# Reading an antibody interface on the IAA10 PB1 domain

The surface this antibody covers mixes exposed methionine, leucine and proline side chains with acidic residues, across loops, strands and neighbouring helices. It belongs to the PB1 domain of auxin-responsive protein IAA10 from rice (Oryza sativa subsp. indica).

Target sequence: AGWVKVNMDGEVIGRKVDLNAHRSYKTLALALELMFTKPSIGLCASHNTNSLKLLDNSAEYQLTYEDRDGDWMLVGDVPWEMFVSSVKRLRIMRTSD

Starting antibody Fv: VH: QVQLQESGPGLVKPSETLSLTCTVSGFSMKGYFWHWVRQAPGKGLEWLGVINGSGSAYYNTPFTSRLTISVDTSKNQFSLKLSSVTAADTAVYYCARRLERTFDHWGQGTLVTVSS VL: EIVLTQSPDFQSVTPKEKVTITCRASQSVSSFLHWYQQKPDQSPKLLIKHASKLHSGIPSRFSGSGSGTDFTLTINSLEAEDAATYYCQQSDSSPYTFGQGTKLEIK

This is the structural model for those sequences.
Amino acid sequence: AGWVKVNMDGEVIGRKVDLNAHRSYKTLALALELMFTKPSIGLCASHNTNSLKLLDNSAEYQLTYEDRDGDWMLVGDVPWEMFVSSVKRLRIMRTSD
Amino acid sequence: QVQLQESGPGLVKPSETLSLTCTVSGFSMKGYFWHWVRQAPGKGLEWLGVINGSGSAYYNTPFTSRLTISVDTSKNQFSLKLSSVTAADTAVYYCARRLERTFDHWGQGTLVTVSS
Amino acid sequence: EIVLTQSPDFQSVTPKEKVTITCRASQSVSSFLHWYQQKPDQSPKLLIKHASKLHSGIPSRFSGSGSGTDFTLTINSLEAEDAATYYCQQSDSSPYTFGQGTKLEIK
């Protein structure tokens, strides 16, 4: 899989992340949270880290992905290795509405 | 309503292959992840592996050489084969759906006894 | 990989009492800790997801708390139907693992 595109709902500019630089959902989520919440790292002007907690059950956003079949899934429901082999792109999606 | 139902032989001889099928009703299998979990008598729960609707599977490490999970979406079924069984494989076998990182639906379970 | 240790293994309790069951993870699982109830000869039933979120249809006397490595399931005002074995389960990383179980009996 390597580098995949990441888009966040409500943001125009996407990013890329190297999945091979990570070994777990936790490290991926932290990297994405940092990428989309701090001005010095990304172009997007998000609120603080607490409002963008991608793996927290109380988060305003959830991390999702499109698999090789075009189906959209929540990140974290399968073993990491299965995820990396199947992911086409990532989306940071608003939780329900 | 989603229902999962395990079926297969309740008795398997040592060294043979344990084979089970889970029939899913009320849902299409695409877009979800389908798991096998077992529970030896008087013991806790042990996760065995997962398959998606397209046939990609991942197995818990101790089982990688003996376990095959497969899916037949036309029959809305997924299956487990565990080769070279011993008495240690005696357990109640559950199929389960995983959603939002939880096992939110479980089959009723089927006891498989490995005995001569 | 991630070992979940529950306390106690067994508890005999009086109806209407408050019951506390703990689950300790060998490494942080963030909030990806879930609780299941299993009655004899039945499959597990999801009670609490993501440490503290009550699953649909579960009575409000059940609650969960914790994050990281230390988690608690609480049953306020225990009822007779709550006699069961309770398991915690982590979904932070594969292999997905369960605690050894806590059996509750009613006096």

All structures and binding outcomes here are computed, not measured. Antibody residues carry H: (heavy) or L: (light), target residues have no prefix, and numbering is sequential along each chain. Each variant is made from, and compared with, the best design so far, called the template.

## L:His50 to Thr, L:Ser94 to Phe

Changing L:His50 to Thr and L:Ser94 to Phe scores below the template. The CDR-L2 histidine originally lies against Asn57, and the CDR-L3 serine against Pro79. The variant has no reliable pose, so crowding of Pro79 by phenylalanine is only a guess.

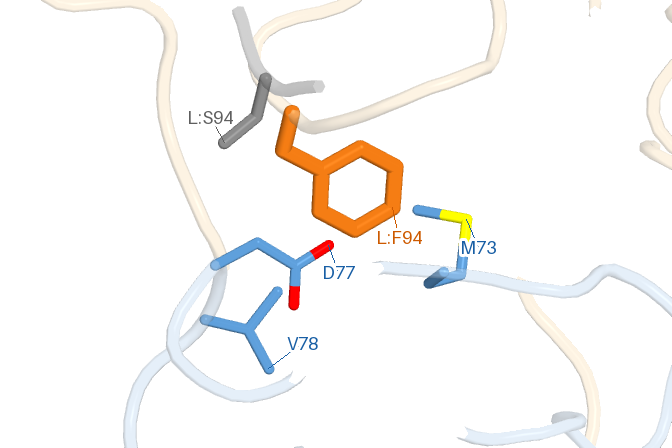
L:Ser94 to Phe near Met73, Asp77 and Val78, with the old binder laid onto the new pose (old side chain gray, new orange, target blue). Dashes in these pictures mark polar contacts in a single prediction; the text counts only contacts that most of the models share.

## H:His35 to Tyr, L:Ser30 to Pro

With H:His35 to Tyr and L:Ser30 to Pro, the variant scores about level with the template, which stays. The CDR-H1 tyrosine hydrogen-bonds to the Asp77 backbone and the CDR-L1 proline meets Lys26, where their predecessors hardly reach. Contacts lost elsewhere, with Leu74, Pro79 and Met82, may cancel these gains.

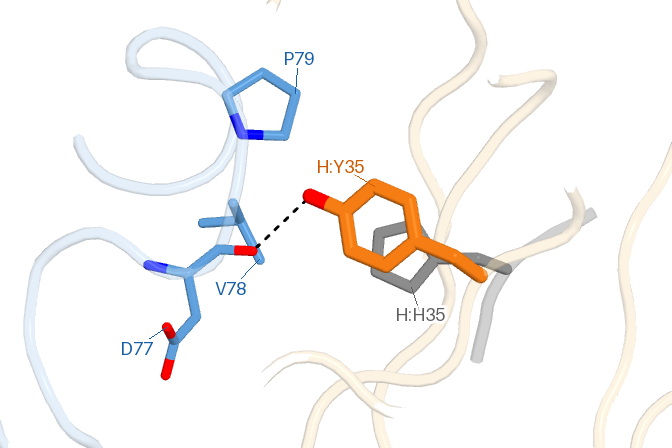
H:His35 to Tyr beside Asp77, Val78 and Pro79.

## H:Gly31 to Gln, H:Val50 to Trp, H:Tyr58 to Trp

Together, H:Gly31 to Gln, H:Val50 to Trp and H:Tyr58 to Trp score far below the template. The CDR-H1 glycine grazes Asp71 and Met73, both CDR-H2 residues rest on Pro79, and the tyrosine hydrogen-bonds to Glu81. The variant cannot be placed confidently, perhaps because the tryptophans overfill the space around Pro79.

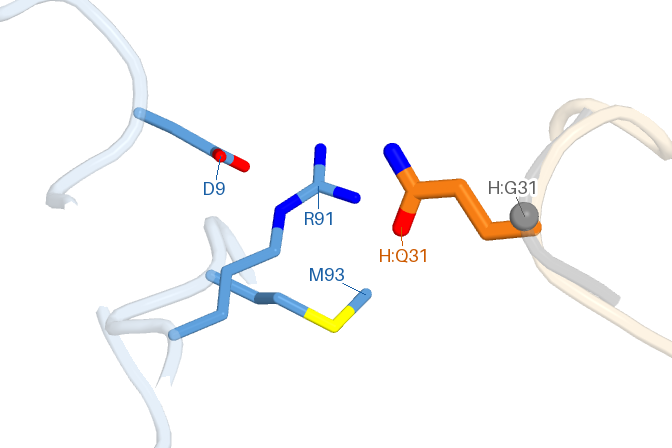
H:Gly31 to Gln with Asp9, Arg91 and Met93, the old binder overlaid on the new pose.

## H:Gly31 to Trp, H:Phe33 to Val

The CDR-H1 pair H:Gly31 to Trp and H:Phe33 to Val scores below the template. It adds bulk near Asp71 and removes a ring covering Met73, Asp77 and Val78. The resulting pose is too uncertain to show which matters.

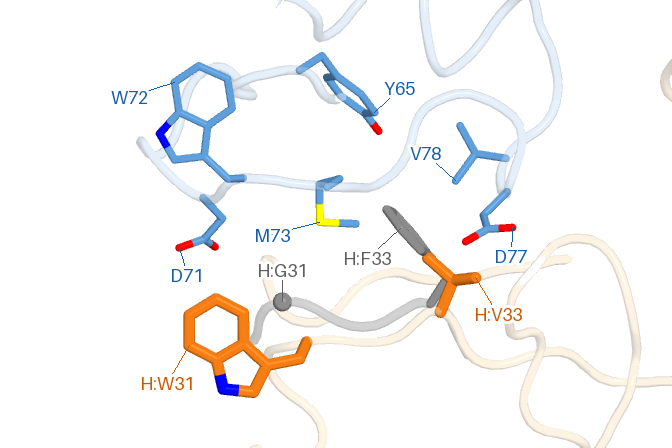
H:Phe33 to Val and H:Gly31 to Trp near Asp71, Met73 and Asp77.

## H:Phe33 to Leu, H:Arg98 to His, L:Tyr96 to Ala

Combining H:Phe33 to Leu, H:Arg98 to His and L:Tyr96 to Ala scores far below the template. In the template, H:Arg98 of CDR-H3 hydrogen-bonds to the Asp77 backbone, while L:Tyr96 of CDR-L3 bonds to the Val78 backbone and flanks Pro79. Alanine is unlikely to replace that tyrosine, although no dependable pose emerges to show it.

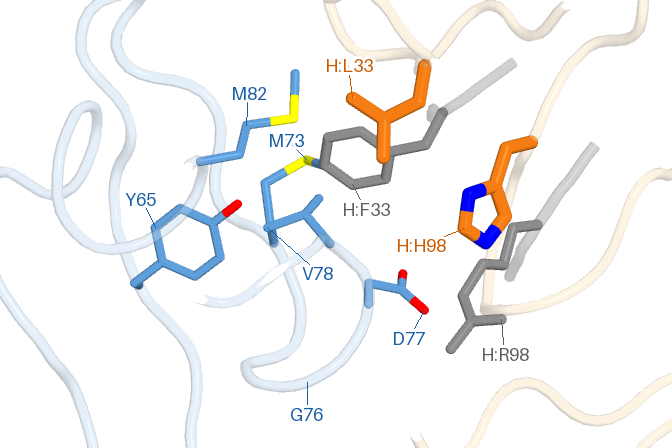
H:Phe33 to Leu and H:Arg98 to His around Met73, Asp77 and Val78.

## H:Arg101 to Thr, L:Ser94 to Met

The variant with H:Arg101 to Thr and L:Ser94 to Met scores far below the template. The CDR-H3 arginine stretches across Leu55 and Gly76 and hydrogen-bonds to the Val75 backbone. Losing that reach or adding bulk beside Pro79 could be responsible, but the new pose is unreliable.

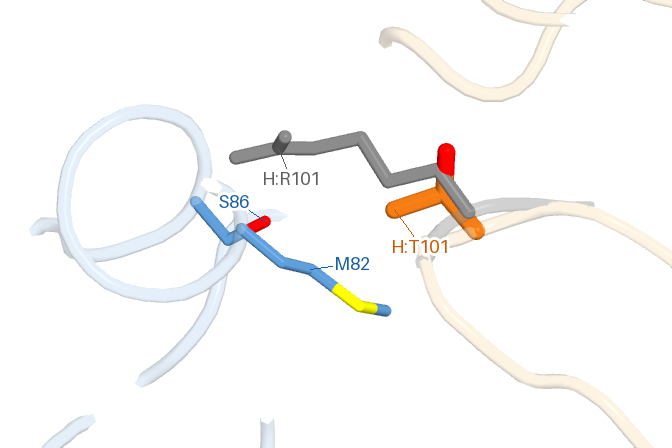
H:Arg101 to Thr with Met82 and Ser86, the old binder overlaid on the new pose.

## H:Phe33 to Pro, H:Arg98 to Ile

Pairing H:Phe33 to Pro with H:Arg98 to Ile scores far above the template, and both edits carry forward. Proline keeps the contacts with Met73, Asp77 and Val78, while isoleucine trades the Asp77 hydrogen bond for packing. H:Val50 now reaches Met82, and L:Lys53 bonds to Asn57. These compact residues may seat the antibody better, though earlier variants that shrink H:33 fare poorly.

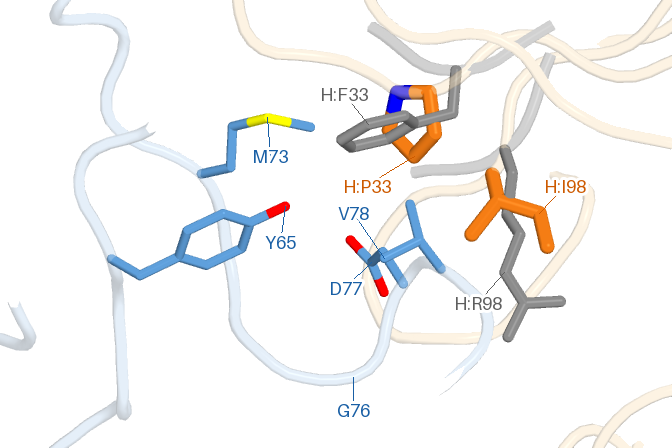
H:Phe33 to Pro and H:Arg98 to Ile beside Met73, Asp77 and Val78.

## H:Leu99 to Phe, H:Glu100 to Gln

In CDR-H3, H:Leu99 to Phe and H:Glu100 to Gln score above the template and are kept. Phenylalanine rests on Leu74, which leucine only brushes. Glutamine shifts from Leu74 to Asn57, preserving the bond from its own backbone to Asp77. Better hydrophobic contact and less negative charge near an acidic surface may both help.

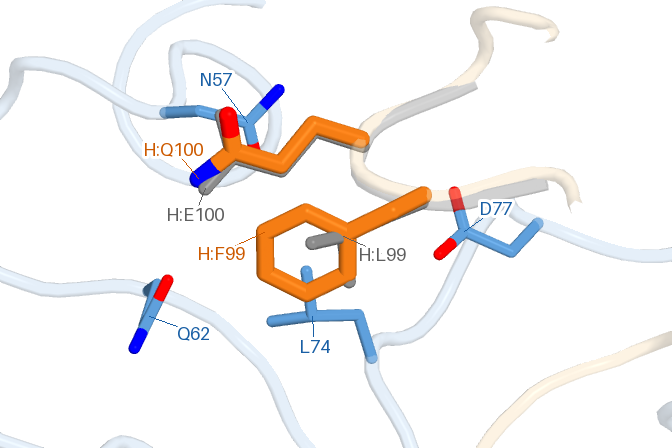
H:Leu99 to Phe and H:Glu100 to Gln with Asn57, Leu74 and Asp77.

## H:Val50 to Leu, H:Arg101 to Ser, L:Ser30 to Leu

With H:Val50 to Leu, H:Arg101 to Ser and L:Ser30 to Leu, the variant scores far below the template. Locally, little looks amiss: H:Leu50 retains Pro79 and Met82, serine bonds to the Gly76 backbone, and L:Leu30 gains Lys26. However, H:Lys30 loses packing against Asp71, framework H:Trp47 against Pro79, and H:Tyr58 against Glu81, suggesting a wider disturbance.

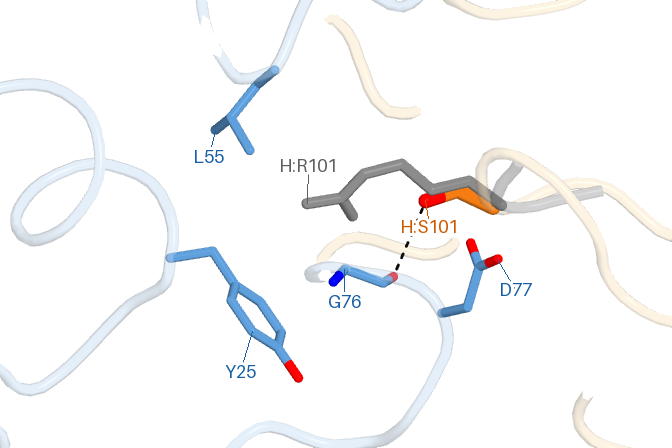
H:Arg101 to Ser near Leu55, Gly76 and Asp77.

## H:Lys30 to Arg, H:Asn52 to Val, L:His55 to Asn

The combination of H:Lys30 to Arg, H:Asn52 to Val and L:His55 to Asn scores above the template and replaces it. Arginine maintains the CDR-H1 salt bridge with Asp71. In CDR-H2, valine touches Met82 where asparagine touches both Met73 and Met82, and its nonpolar surface plausibly suits methionine better. L:55 makes no lasting contact either way, and no edit can be credited alone.

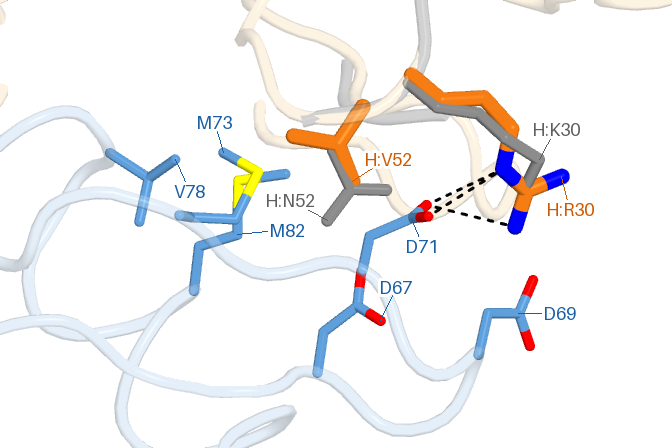
H:Asn52 to Val and H:Lys30 to Arg with Asp71, Met73 and Met82.

## H:Met29 to Ile, H:Ile98 to Arg, L:Phe32 to Tyr

Changing H:Met29 to Ile, H:Ile98 to Arg and L:Phe32 to Tyr scores below the template. Arginine recovers its bond to the Asp77 backbone, but the CDR-L1 tyrosine only skims Leu55, which phenylalanine covers, and L:Ser94 loses a bond to Glu81. H:29 stays off the interface. A restored hydrogen bond does not guarantee a net gain.

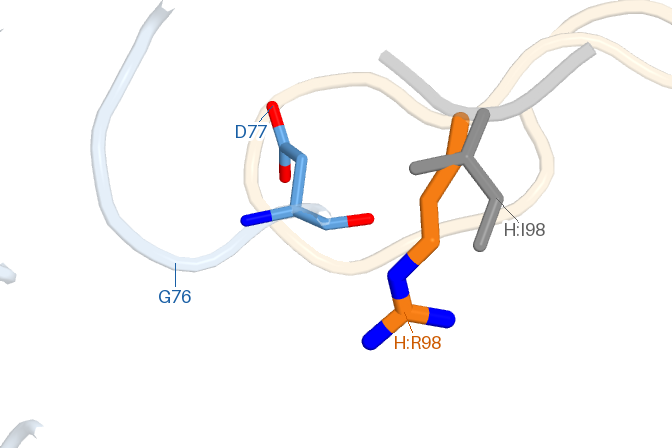
H:Ile98 to Arg beside Gly76 and Asp77.

## H:Tyr32 to Leu, L:Lys53 to Thr

The edits H:Tyr32 to Leu and L:Lys53 to Thr score about even with the template and are set aside. Either CDR-H1 residue merely grazes Met73, and neither CDR-L2 residue holds a steady contact here. New hydrogen bonds elsewhere, to Asn57 and Lys26, bring no evident benefit.

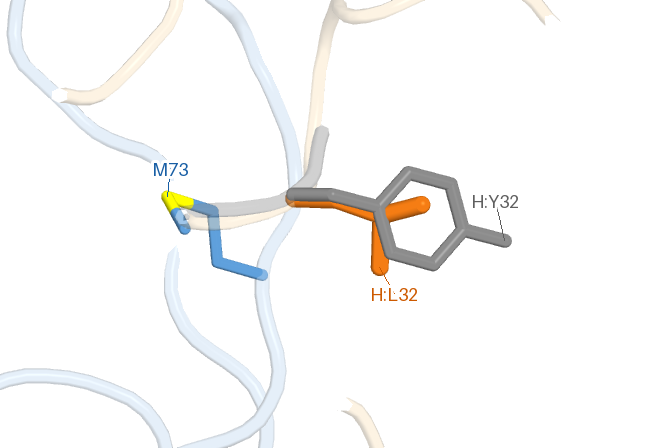
H:Tyr32 to Leu next to Met73.

## H:Arg30 to Lys, H:Gln100 to Leu

With H:Arg30 to Lys and H:Gln100 to Leu, the variant scores below the template. The Asp71 salt bridge and the backbone bond to Asp77 survive, and leucine adds packing against Asn57 and Leu74. The cost may lie farther away, where L:Ser94 loses its Glu81 bond and L:Tyr96 its Pro79 contact.

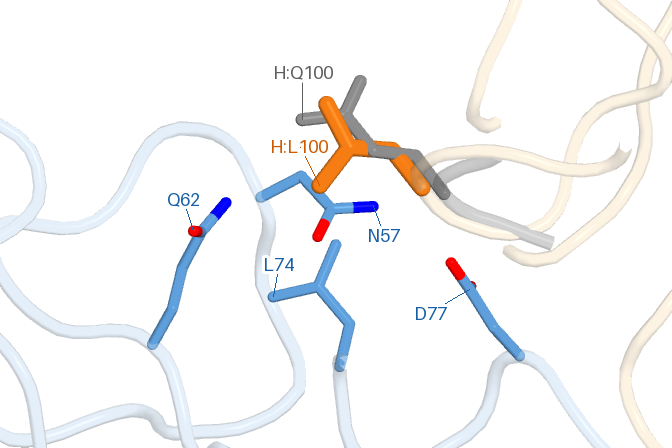
H:Gln100 to Leu among Asn57, Leu74 and Asp77.

## H:Tyr32 to Leu, H:Gly53 to Ala, L:Ser94 to Ala

Together, H:Tyr32 to Leu, H:Gly53 to Ala and L:Ser94 to Ala score slightly above the template and carry forward. H:Leu32 still grazes Met73, and H:Ala53 in CDR-H2 newly brushes Asp69 and Asp71. L:Ala94 keeps Pro79 but gives up the Glu81 bond, and H:Pro33 loses Met73. The small gain may come through L:Lys53, which now forms a salt bridge with Asp56 and bonds to Ser58.

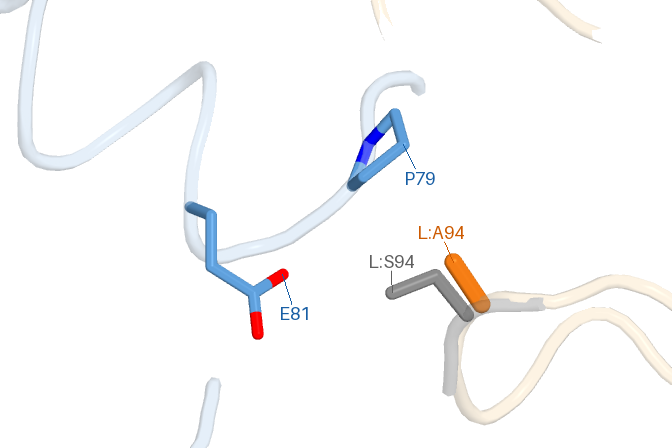
L:Ser94 to Ala beside Pro79 and Glu81.

## H:Val52 to Ile, H:Ile98 to Lys

The pair H:Val52 to Ile and H:Ile98 to Lys scores about the same as the template and is not kept. H:Ile52 retains Met82 but loses Met73, lysine withdraws to a glancing contact with Asp77, and the Asp56 salt bridge disappears. The contacts do not explain why this costs so little.

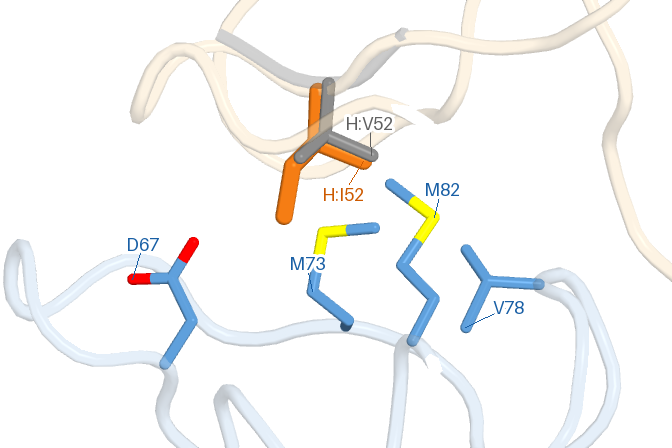
H:Val52 to Ile near Met73, Val78 and Met82.

## The final design

The best design is the template that last gains H:Leu32, H:Ala53 and L:Ala94. It scores far above the starting antibody, with a confidently predicted interface.

Final sequence: VH: QVQLQESGPGLVKPSETLSLTCTVSGFSMRGLPWHWVRQAPGKGLEWLGVIVASGSAYYNTPFTSRLTISVDTSKNQFSLKLSSVTAADTAVYYCARIFQRTFDHWGQGTLVTVSS VL: EIVLTQSPDFQSVTPKEKVTITCRASQSVSSFLHWYQQKPDQSPKLLIKHASKLNSGIPSRFSGSGSGTDFTLTINSLEAEDAATYYCQQSDSAPYTFGQGTKLEIK

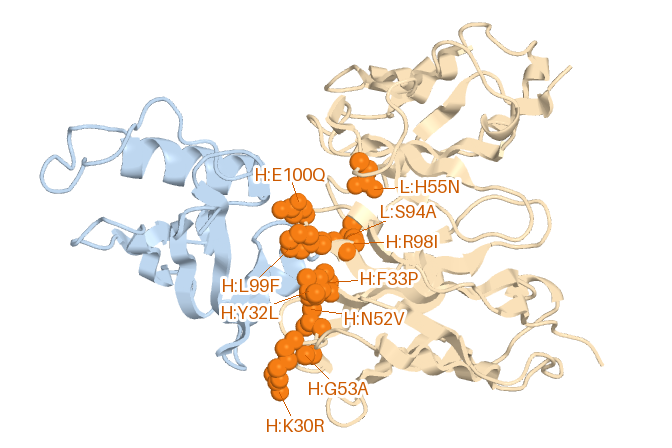
The final complex, with the target pale blue, the antibody pale orange and side chains that differ from the start as orange spheres.

## What this target wants

The predictions favor a largely nonpolar cover over Met73, Leu74 and the stretch from Asp77 to Met82. Compact H:Pro33, H:Val50, H:Val52, H:Ile98 and L:Ala94 provide it alongside aromatic H:Tyr58, H:Phe99 and L:Tyr96, while L:Phe32 covers Leu55. The backbones of H:Gln100 and H:Arg101 hydrogen-bond to Asp77, and basic H:Arg30 and L:Lys53 meet Asp71 and Asp56.

They disfavor variants that enlarge H:31 or H:50, put bulk at L:94, shorten H:Arg101 or strip the ring from L:Tyr96. Because those edits always arrive with others, each is a suspect to avoid rather than a proven cause.